The binder covered a patch of strands and loops, with a little helix, on the putative pyridoxamine 5'-phosphate oxidase domain-containing protein from Nocardia. Nothing was measured in the lab, and every structure and effect described here was computed.

The target sequence: MSLPRTTSKSLSDSEIRQLAARIEAGQKPTVWFTAAAVGIEAGRSGKVVGMADPSEPDYLRVRPAGSTDTLAFSPSELTLASPHRRGRR

The starting antibody Fv: VH: EVQLVQSGAEVKKPGDSLKISCKGSGYTFTNYYIGWVRQKPGKGLEWMGIIYVKDVVKRYSPSSLGQVSISVDKSISTAYLQWSSLKASDTAMYYCARGHDRDSPYYSSYQFGYWGQGTLVTVSS VL: QSVLTQPPSVSAAPGQKVTISCSGSNSNVRRSFVSWYQQLPETAPKLLIYENSKRASGIPDRFSGSKSGTSATLGITGLQTGDEADYYCGTYDDSGLGGVFGTGTKVTVL

Predicted starting complex, target first:
């Protein structure tokens, strides 16, 4: 059973370590915006292009799909749960 | 001494474009973030967004995202706030501000230690 | 409306103490540093307190800040007529709002 992404917890510590490892390997992992990311359509995708020091509240650096800007987000605004997995059977 | 000097007051009509500036001096411009804060007439302070100057990484408030653009020109130590189409509701005093005392663009607490003098933008038909 | 609520005004006689509350939530005041700003009439804001309780350079020790749970407090002792200003708390909100300022408090010296 999957939870709606709008009620999903923020990225977990293990998910953040996974993202960090993928970024260090030169990847730009896909994430999706939750309803907590006010002003961005929930379910819109983005590419994680970097991370700042975790002591910053919005340390995840994401380029939203269709944007040329790199924006800063907190873990609570992002999820690894693709909205495509919420489809009917 | 750290100074942020903003461009002069603007009187505009709805639909006009506008780009206002904030020039920093007295410090290494790329070591600190620059934020923009607006204050509508008779109202309080409203955070609009910031730019981490070194890596050109931005964060907007929900009300500013898609409505304004924050940018920098590092070669002249200047940050910008830009509208493609002004509305009457954009009438406000606009302040730029620098992060208090962090020298890393990745280490920010959104605490503004130094402020520009403000740019009054009036949008009326 | 801001998610950080402050009383609209407080007042006291010269030499007295005032306190200004900043009521927030788990997504902001509890988890993020609180800063305080003074805005004198017709001027830009000025940083008073950062990291909840640290005074900015040049700020006298009669200004103090503290935080408990989801609420922060600015204290001003030895109130002077030059302290008549608007005061704002500021912090980060990790539920998607980014930076936020409080609703503002006017301090009047009687």
């Amino acid at each position: 059973m999957s939870l709606p992404r709008t009620t999903s917890k923020s990225l977990s510590d293990s998910e953040i370590r996974q993202l960090a490892a993928r970024i260090e390997a030169g990847q730009k992992p896909t994430v999706w915006f939750t309803a907590a990311a006010v002003g961005i359509e929930a379910g819109r995708s983005g590419k994680v292009v970097g991370m700042a020091d975790p002591s910053e509240p919005d340390y995840l650096r994401v380029r939203p799909a269709g944007s040329t800007d790199t924006l800063a987000f907190s873990p609570s605004e992002l999820t690894l749960a693709s909205p495509h997995r919420r489809g009917r059977r | 001494e750290v100074q942020l000097v903003q461009s002069g007051a603007e009187v505009k009509k709805p639909g006009d474009s506008l780009k206002i500036s904030c020039k920093g001096s007295g410090y290494t411009f790329t070591n600190y973030y620059i934020g923009w804060v607006r204050q509508k007439p008779g109202k309080g302070l409203e955070w609009m967004g910031i730019i981490y100057v070194k890596d050109v990484v931005k964060r907007y408030s929900p009300s500013s995202l898609g409505q304004v653009s924050i940018s920098v020109d590092k070669s002249i130590s200047t940050a910008y706030l830009q509208w493609s189409s002004l509305k009457a509701s954009d009438t406000a005093m606009y302040y730029c501000a620098r992060g208090h005392d962090r020298d890393s663009p990745y280490y920010s607490s959104y605490q503004f230690g130094y402020w520009g003098q403000g740019t009054l933008v009036t949008v009326s038909s | 409306q801001s998610v950080l609520t402050q009383p609209p005004s407080v007042s006291a006689a010269p030499g007295q103490k005032v306190t200004i509350s900043c009521s927030g939530s788990n997504s902001n005041v509890r988890r993020s540093f609180v800063s305080w700003y003074q805005q004198l009439p017709e001027t830009a804001p000025k940083l008073l307190i950062y990291e909840n309780s640290k005074r900015a350079s040049g700020i006298p020790d009669r200004f103090s800040g503290s935080k408990s749970g989801t609420s922060a407090t600015l204290g001003i002792t030895g109130l002077q007529t030059g302290d008549e200003a608007d005061y704002y708390c500021g912090t980060y909100d990790d539920s998607g709002l980014g930076g936020v300022f409080g609703t503002g408090t006017k301090v009047t010296v009687l």

Numbering runs sequentially along each chain and follows no antibody scheme. The starting Fv, which served as the first working design, could not be placed reliably on the target.

The first candidate combined heavy-chain R59E in CDR-H2 with light-chain D94N in CDR-L3, and neither old residue had a known partner. It ranked lower. One swap reversed a charge and the other removed one, but the binder still had no dependable position from which to read their effects.

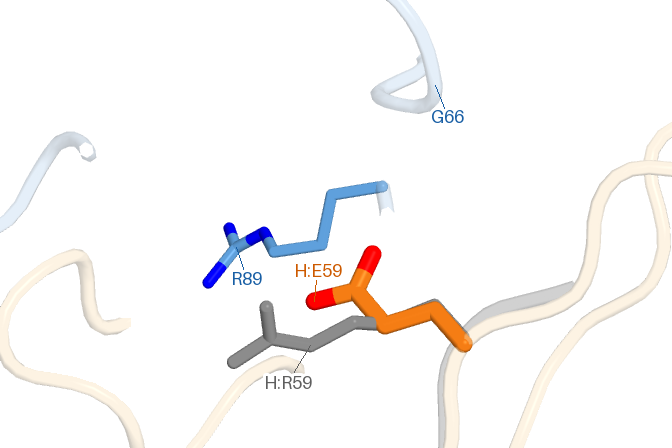
Heavy-chain R59E is shown with target Gly66 and Arg89 and the old binder overlaid on the new pose, with the old side chain gray, the new one orange and target residues blue. Dashes in these pictures mark polar contacts in a single prediction; a bond that most other predictions lack is treated as absent in the text.

Heavy-chain Y52M and V57L came next, at two CDR-H2 positions without established contacts. The calculation disfavored them. Trading a ring for a flexible chain and lengthening the valine left the docking just as uncertain.

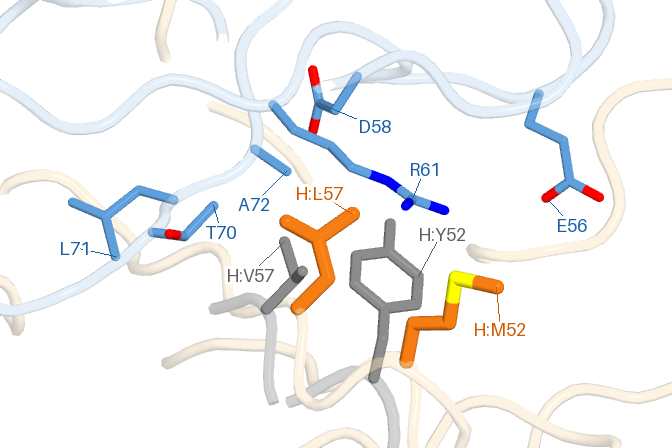
Heavy-chain V57L and Y52M are shown with target Glu56, Asp58, Arg61 and Thr70 to Ala72.

Heavy-chain V56G and K58T in CDR-H2 were then paired with light-chain Y92L in CDR-L3, again with no old contacts to go on. Predicted affinity was lower. All three swaps shrank a side chain, but no trustworthy complex emerged to show which mattered.

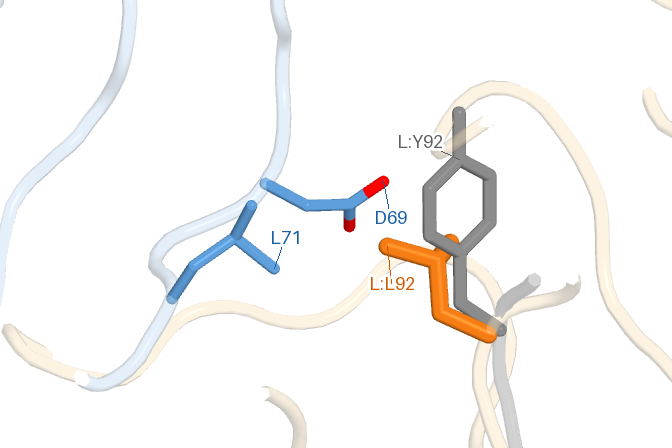
Light-chain Y92L is shown with target Asp69 and Leu71, the old binder overlaid on the new pose.

Another candidate carried heavy-chain K58H and, in CDR-H3, Y107S, replacing residues whose partners were undefined. These swaps were expected to hurt. They gave up a dependable positive charge and an aromatic ring, and the binder remained unplaced.

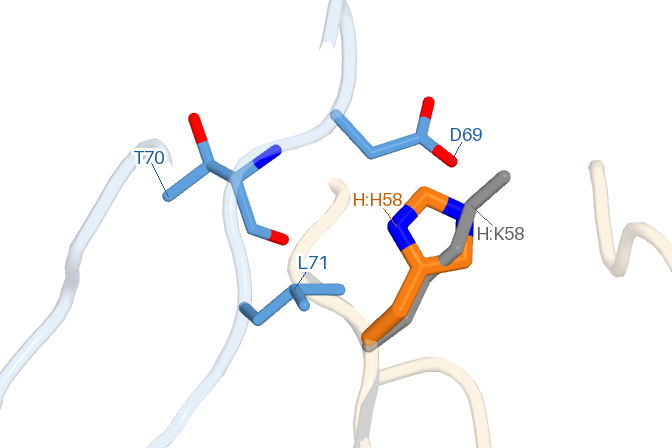
Heavy-chain K58H is shown with target Asp69, Thr70 and Leu71.

Heavy-chain Y52H and V56F, with light-chain Y92Q, rearranged the aromatic groups at three positions with no assigned contacts. This candidate fell below the working design in the ranking, and its orientation was too doubtful to suggest why.

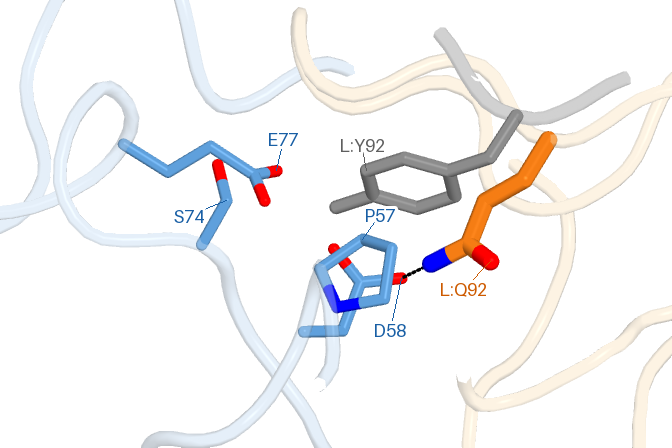
Light-chain Y92Q is shown with target Pro57, Asp58, Ser74 and Glu77.

Heavy-chain K58I and Y106I put isoleucine into CDR-H2 and CDR-H3, where neither original residue had a settled partner. The calculation disfavored the pair. The branched hydrophobic side chains brought no recognizable binding mode.

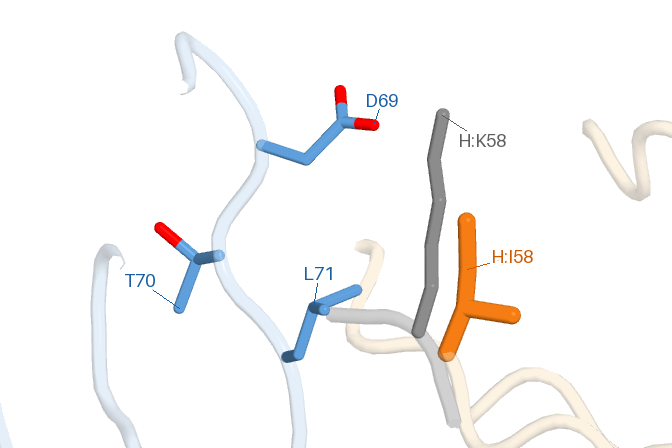
Heavy-chain K58I is shown with target Asp69, Thr70 and Leu71.

Two serines, also without defined contacts, were changed by heavy-chain S104G in CDR-H3 and light-chain S95K in CDR-L3. The modelled interface improved greatly, and this became the working design. The Fv now had a definite position, yet heavy-chain Gly104 made no consistent contact and light-chain Lys95 only grazed target Ala36 and Val38. Extra backbone freedom, or positive charge near an acidic patch, might have helped, but the contacts did not explain the gain.

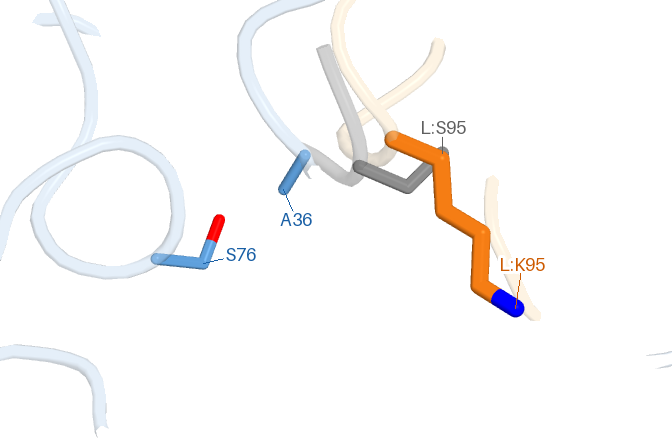
Light-chain S95K is shown with target Ala36 and Ser76.

On that background came heavy-chain K58R and Y107A. Lys58 had lain against target Asp69 and formed a salt bridge with it, while its backbone hydrogen-bonded to the backbones of target Thr70 and Ala72. Tyr107 had rested on target Ser55. Predicted affinity was much lower, and the defined pose was lost. Arginine kept the charge, but its broader tip may have fitted poorly beside the paired backbones. The loss of the tyrosine could also have contributed.

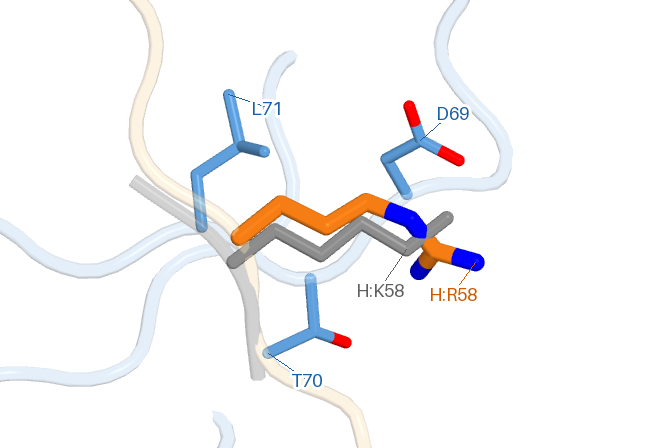
Heavy-chain K58R is shown with target Asp69, Thr70 and Leu71.

Heavy-chain Y107H altered the same ring over target Ser55, while light-chain G96L replaced a glycine that had brushed target Ala36, Val38 and Glu77. The candidate ranked far lower and could no longer be docked with confidence. Leucine might have crowded the target or restricted the shape of CDR-L3, though its effect was not separated from the histidine's.

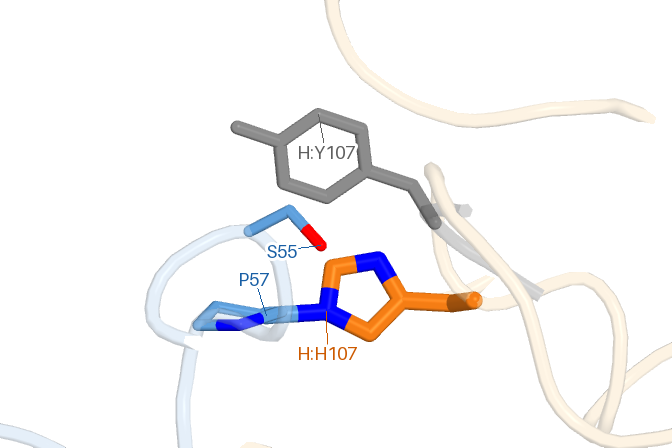
Heavy-chain Y107H is shown with target Ser55 and Pro57.

Heavy-chain Y52F and S109T were tried with light-chain D94E. Tyr52 had lightly touched target Glu56 and Ala72, Ser109 had hydrogen-bonded to Glu56, and Asp94 had made a backbone hydrogen bond with target Ser76. The modelled interface deteriorated. Phe52 kept only the faint Ala72 contact, Thr109 had no stable partner, and Glu94 merely skimmed Ser76. These conservative swaps together cost two hydrogen bonds, which probably accounted for the decline.

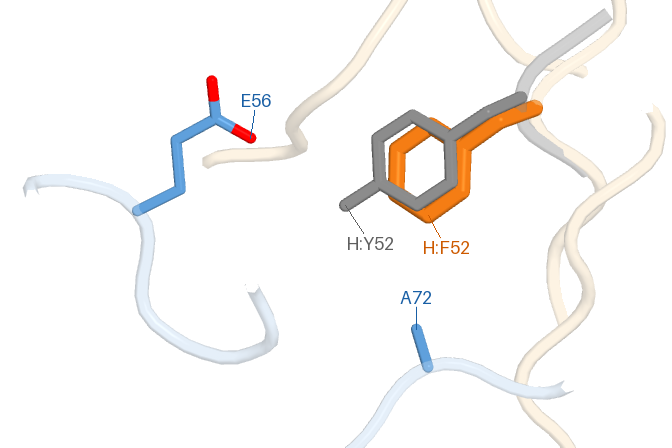
Heavy-chain Y52F is shown with target Glu56 and Ala72.

Heavy-chain P105S, Y107L and S108G all lay in CDR-H3. Pro105 had grazed target Glu56, Tyr107 had leaned on Ser55, and Ser108 had made no lasting contact. The ranking was essentially unchanged, and the working design was kept. Ser105 now brushed target Ser55, Leu107 brushed Ser55 and Glu56, and Gly108 just reached Pro57. The ring at 107 thus seemed dispensable, which shifted suspicion for the two earlier collapses toward heavy-chain K58R and light-chain G96L.

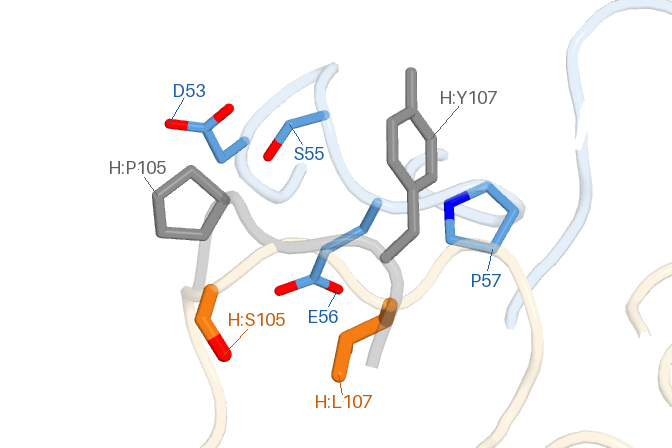
Heavy-chain Y107L and P105S are shown with target Asp53, Ser55, Glu56 and Pro57.

Heavy-chain P105G and Y107G removed the side chains next to target Glu56 and Ser55, and light-chain G98R added one at a CDR-L3 position that had no regular partner. Predicted affinity was much higher, and the candidate became the working design. The new glycines made only glancing contacts. Light-chain Arg98, however, lay against target Asp58, formed salt bridges with Asp58 and Glu77, and hydrogen-bonded to Ser74. Heavy-chain Arg59 shifted its packing from target Asp58 to Phe73. Arginine's guanidinium can serve several oxygen atoms at once, making Arg98 the likeliest source of the gain, although a more flexible CDR-H3 may have shared in it.

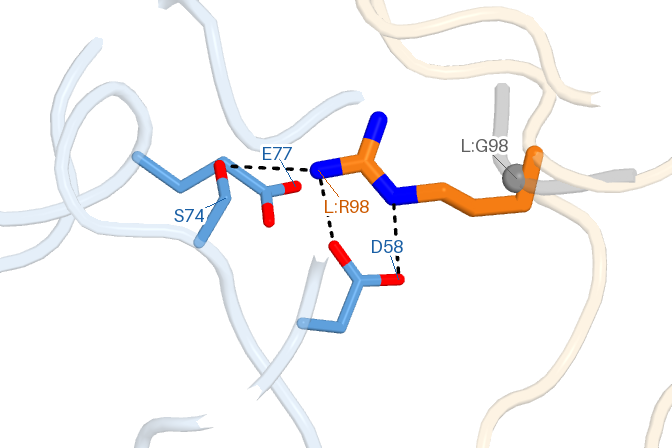
Light-chain G98R is shown with target Asp58, Ser74 and Glu77.

Heavy-chain Y106P and F112Y were combined with light-chain S32Q in CDR-L1. Only Tyr106 had engaged the target steadily, lying across Asp53 and Ser55. The calculation strongly disfavored this set. Pro106 hardly reached Ser55, the other two new residues stayed out of steady contact, and the Fv shifted. Heavy-chain Arg59 lost its packing on target Ala72, while target Asp58 lost its hydrogen bond from heavy-chain Tyr110 and its packing with light-chain Tyr92. The damage appeared indirect and could not be pinned on one swap.

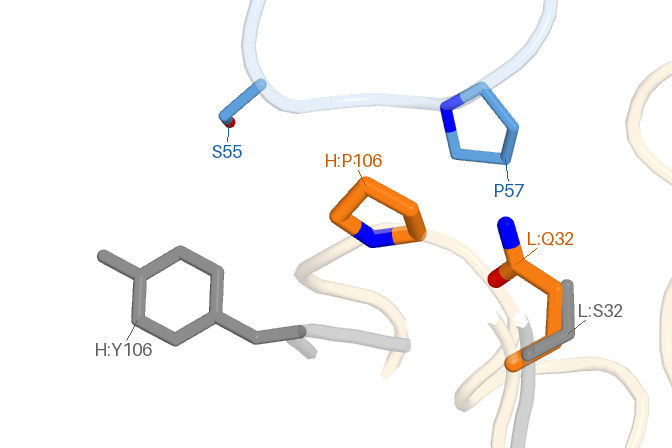
Heavy-chain Y106P and light-chain S32Q are shown with target Ser55 and Pro57, the old binder overlaid on the new pose.

The next swaps were heavy-chain R59K and light-chain Y92G. Arg59 had formed salt bridges with target Asp58 and Glu77, hydrogen-bonded to the Ala72 backbone, and sat against Ala72 and Phe73. Tyr92 had covered target Pro57 and Asp58 and hydrogen-bonded to the latter. The modelled interface deteriorated sharply. Lys59 held on to Ala72 and Glu77 but lost Asp58 and Phe73, and Gly92 contacted nothing consistently. Stripping two partners from Asp58 was the probable cause, with lysine apparently unable to span both carboxylates as arginine had.

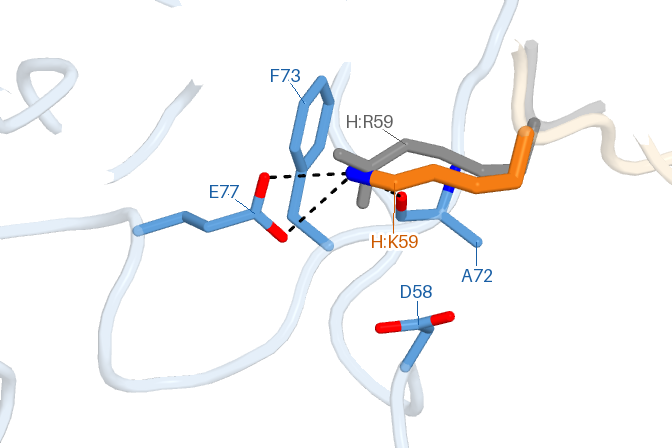
Heavy-chain R59K is shown with target Asp58, Ala72, Phe73 and Glu77.

Heavy-chain Y106P was tried again, now with heavy-chain Y33S in CDR-H1. Tyr106 had rested on target Asp53 and Ser55, whereas Tyr33 had no steady contact. This candidate ranked higher and became the working design. Ser33 had no steady contact either, and Pro106 only grazed Ser55, but heavy-chain Tyr110 gained packing on target Pro57. The two swaps may have let CDR-H3 settle differently. Proline at 106 was evidently acceptable here, so the earlier setback probably involved its companion swaps.

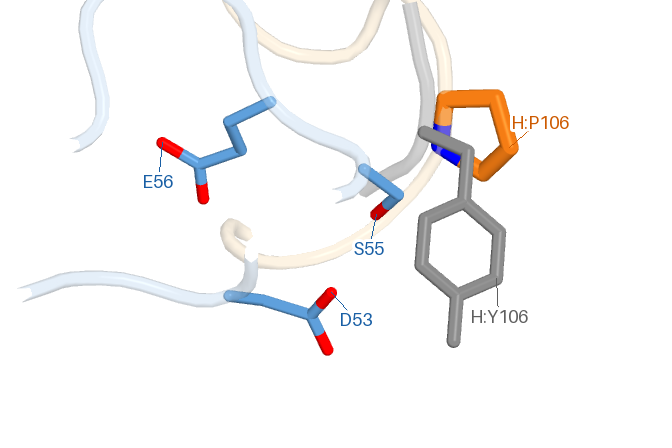
Heavy-chain Y106P is shown with target Asp53, Ser55 and Glu56.

That candidate was the best overall, ranking far above the start with a confidently predicted interface. It carried heavy-chain Y33S, S104G, P105G, Y106P and Y107G, together with light-chain S95K and G98R.

Its sequence: VH: EVQLVQSGAEVKKPGDSLKISCKGSGYTFTNYSIGWVRQKPGKGLEWMGIIYVKDVVKRYSPSSLGQVSISVDKSISTAYLQWSSLKASDTAMYYCARGHDRDGGPGSSYQFGYWGQGTLVTVSS VL: QSVLTQPPSVSAAPGQKVTISCSGSNSNVRRSFVSWYQQLPETAPKLLIYENSKRASGIPDRFSGSKSGTSATLGITGLQTGDEADYYCGTYDDKGLRGVFGTGTKVTVL

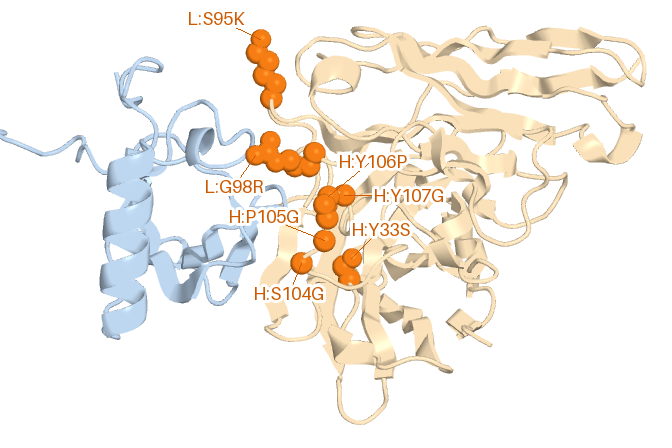
The whole final complex is shown with the target pale blue, the binder pale orange and the side chains that differ from the start as orange spheres.

Overall, the predictions favored a binder that surrounded target Asp58 and Glu77. Arginines at heavy-chain 59 and light-chain 98 each bridged both carboxylates, while tyrosines at heavy-chain 110 and light-chain 92 packed on target Pro57 and hydrogen-bonded to Asp58.

A second anchor ran along target Asp69 to Ala72. There, heavy-chain Lys58 supplied a salt bridge and backbone pairing, and Val57 provided compact hydrophobic packing. Nearby, heavy-chain Asp55 paired with target Arg61. The heavy-chain framework added nonpolar contacts, with Tyr60 on target Leu71, Pro62 on Val38 and Leu65 on Gly39, though these were never varied.

Near target Ser55 and Glu56, the models favored small CDR-H3 residues, with heavy-chain Gly104 hydrogen-bonding through its backbone and no need for rings at 106 or 107. Heavy-chain Asp103 remained close to the like-charged Glu56, an untested possible weakness.

The calculations argued against removing partners from target Asp58, replacing heavy-chain Lys58, adding bulk at light-chain 96, or sacrificing peripheral hydrogen bonds through seemingly mild swaps. Each of these cautions came from swaps made in combination, so they applied more firmly to the sets than to any single residue.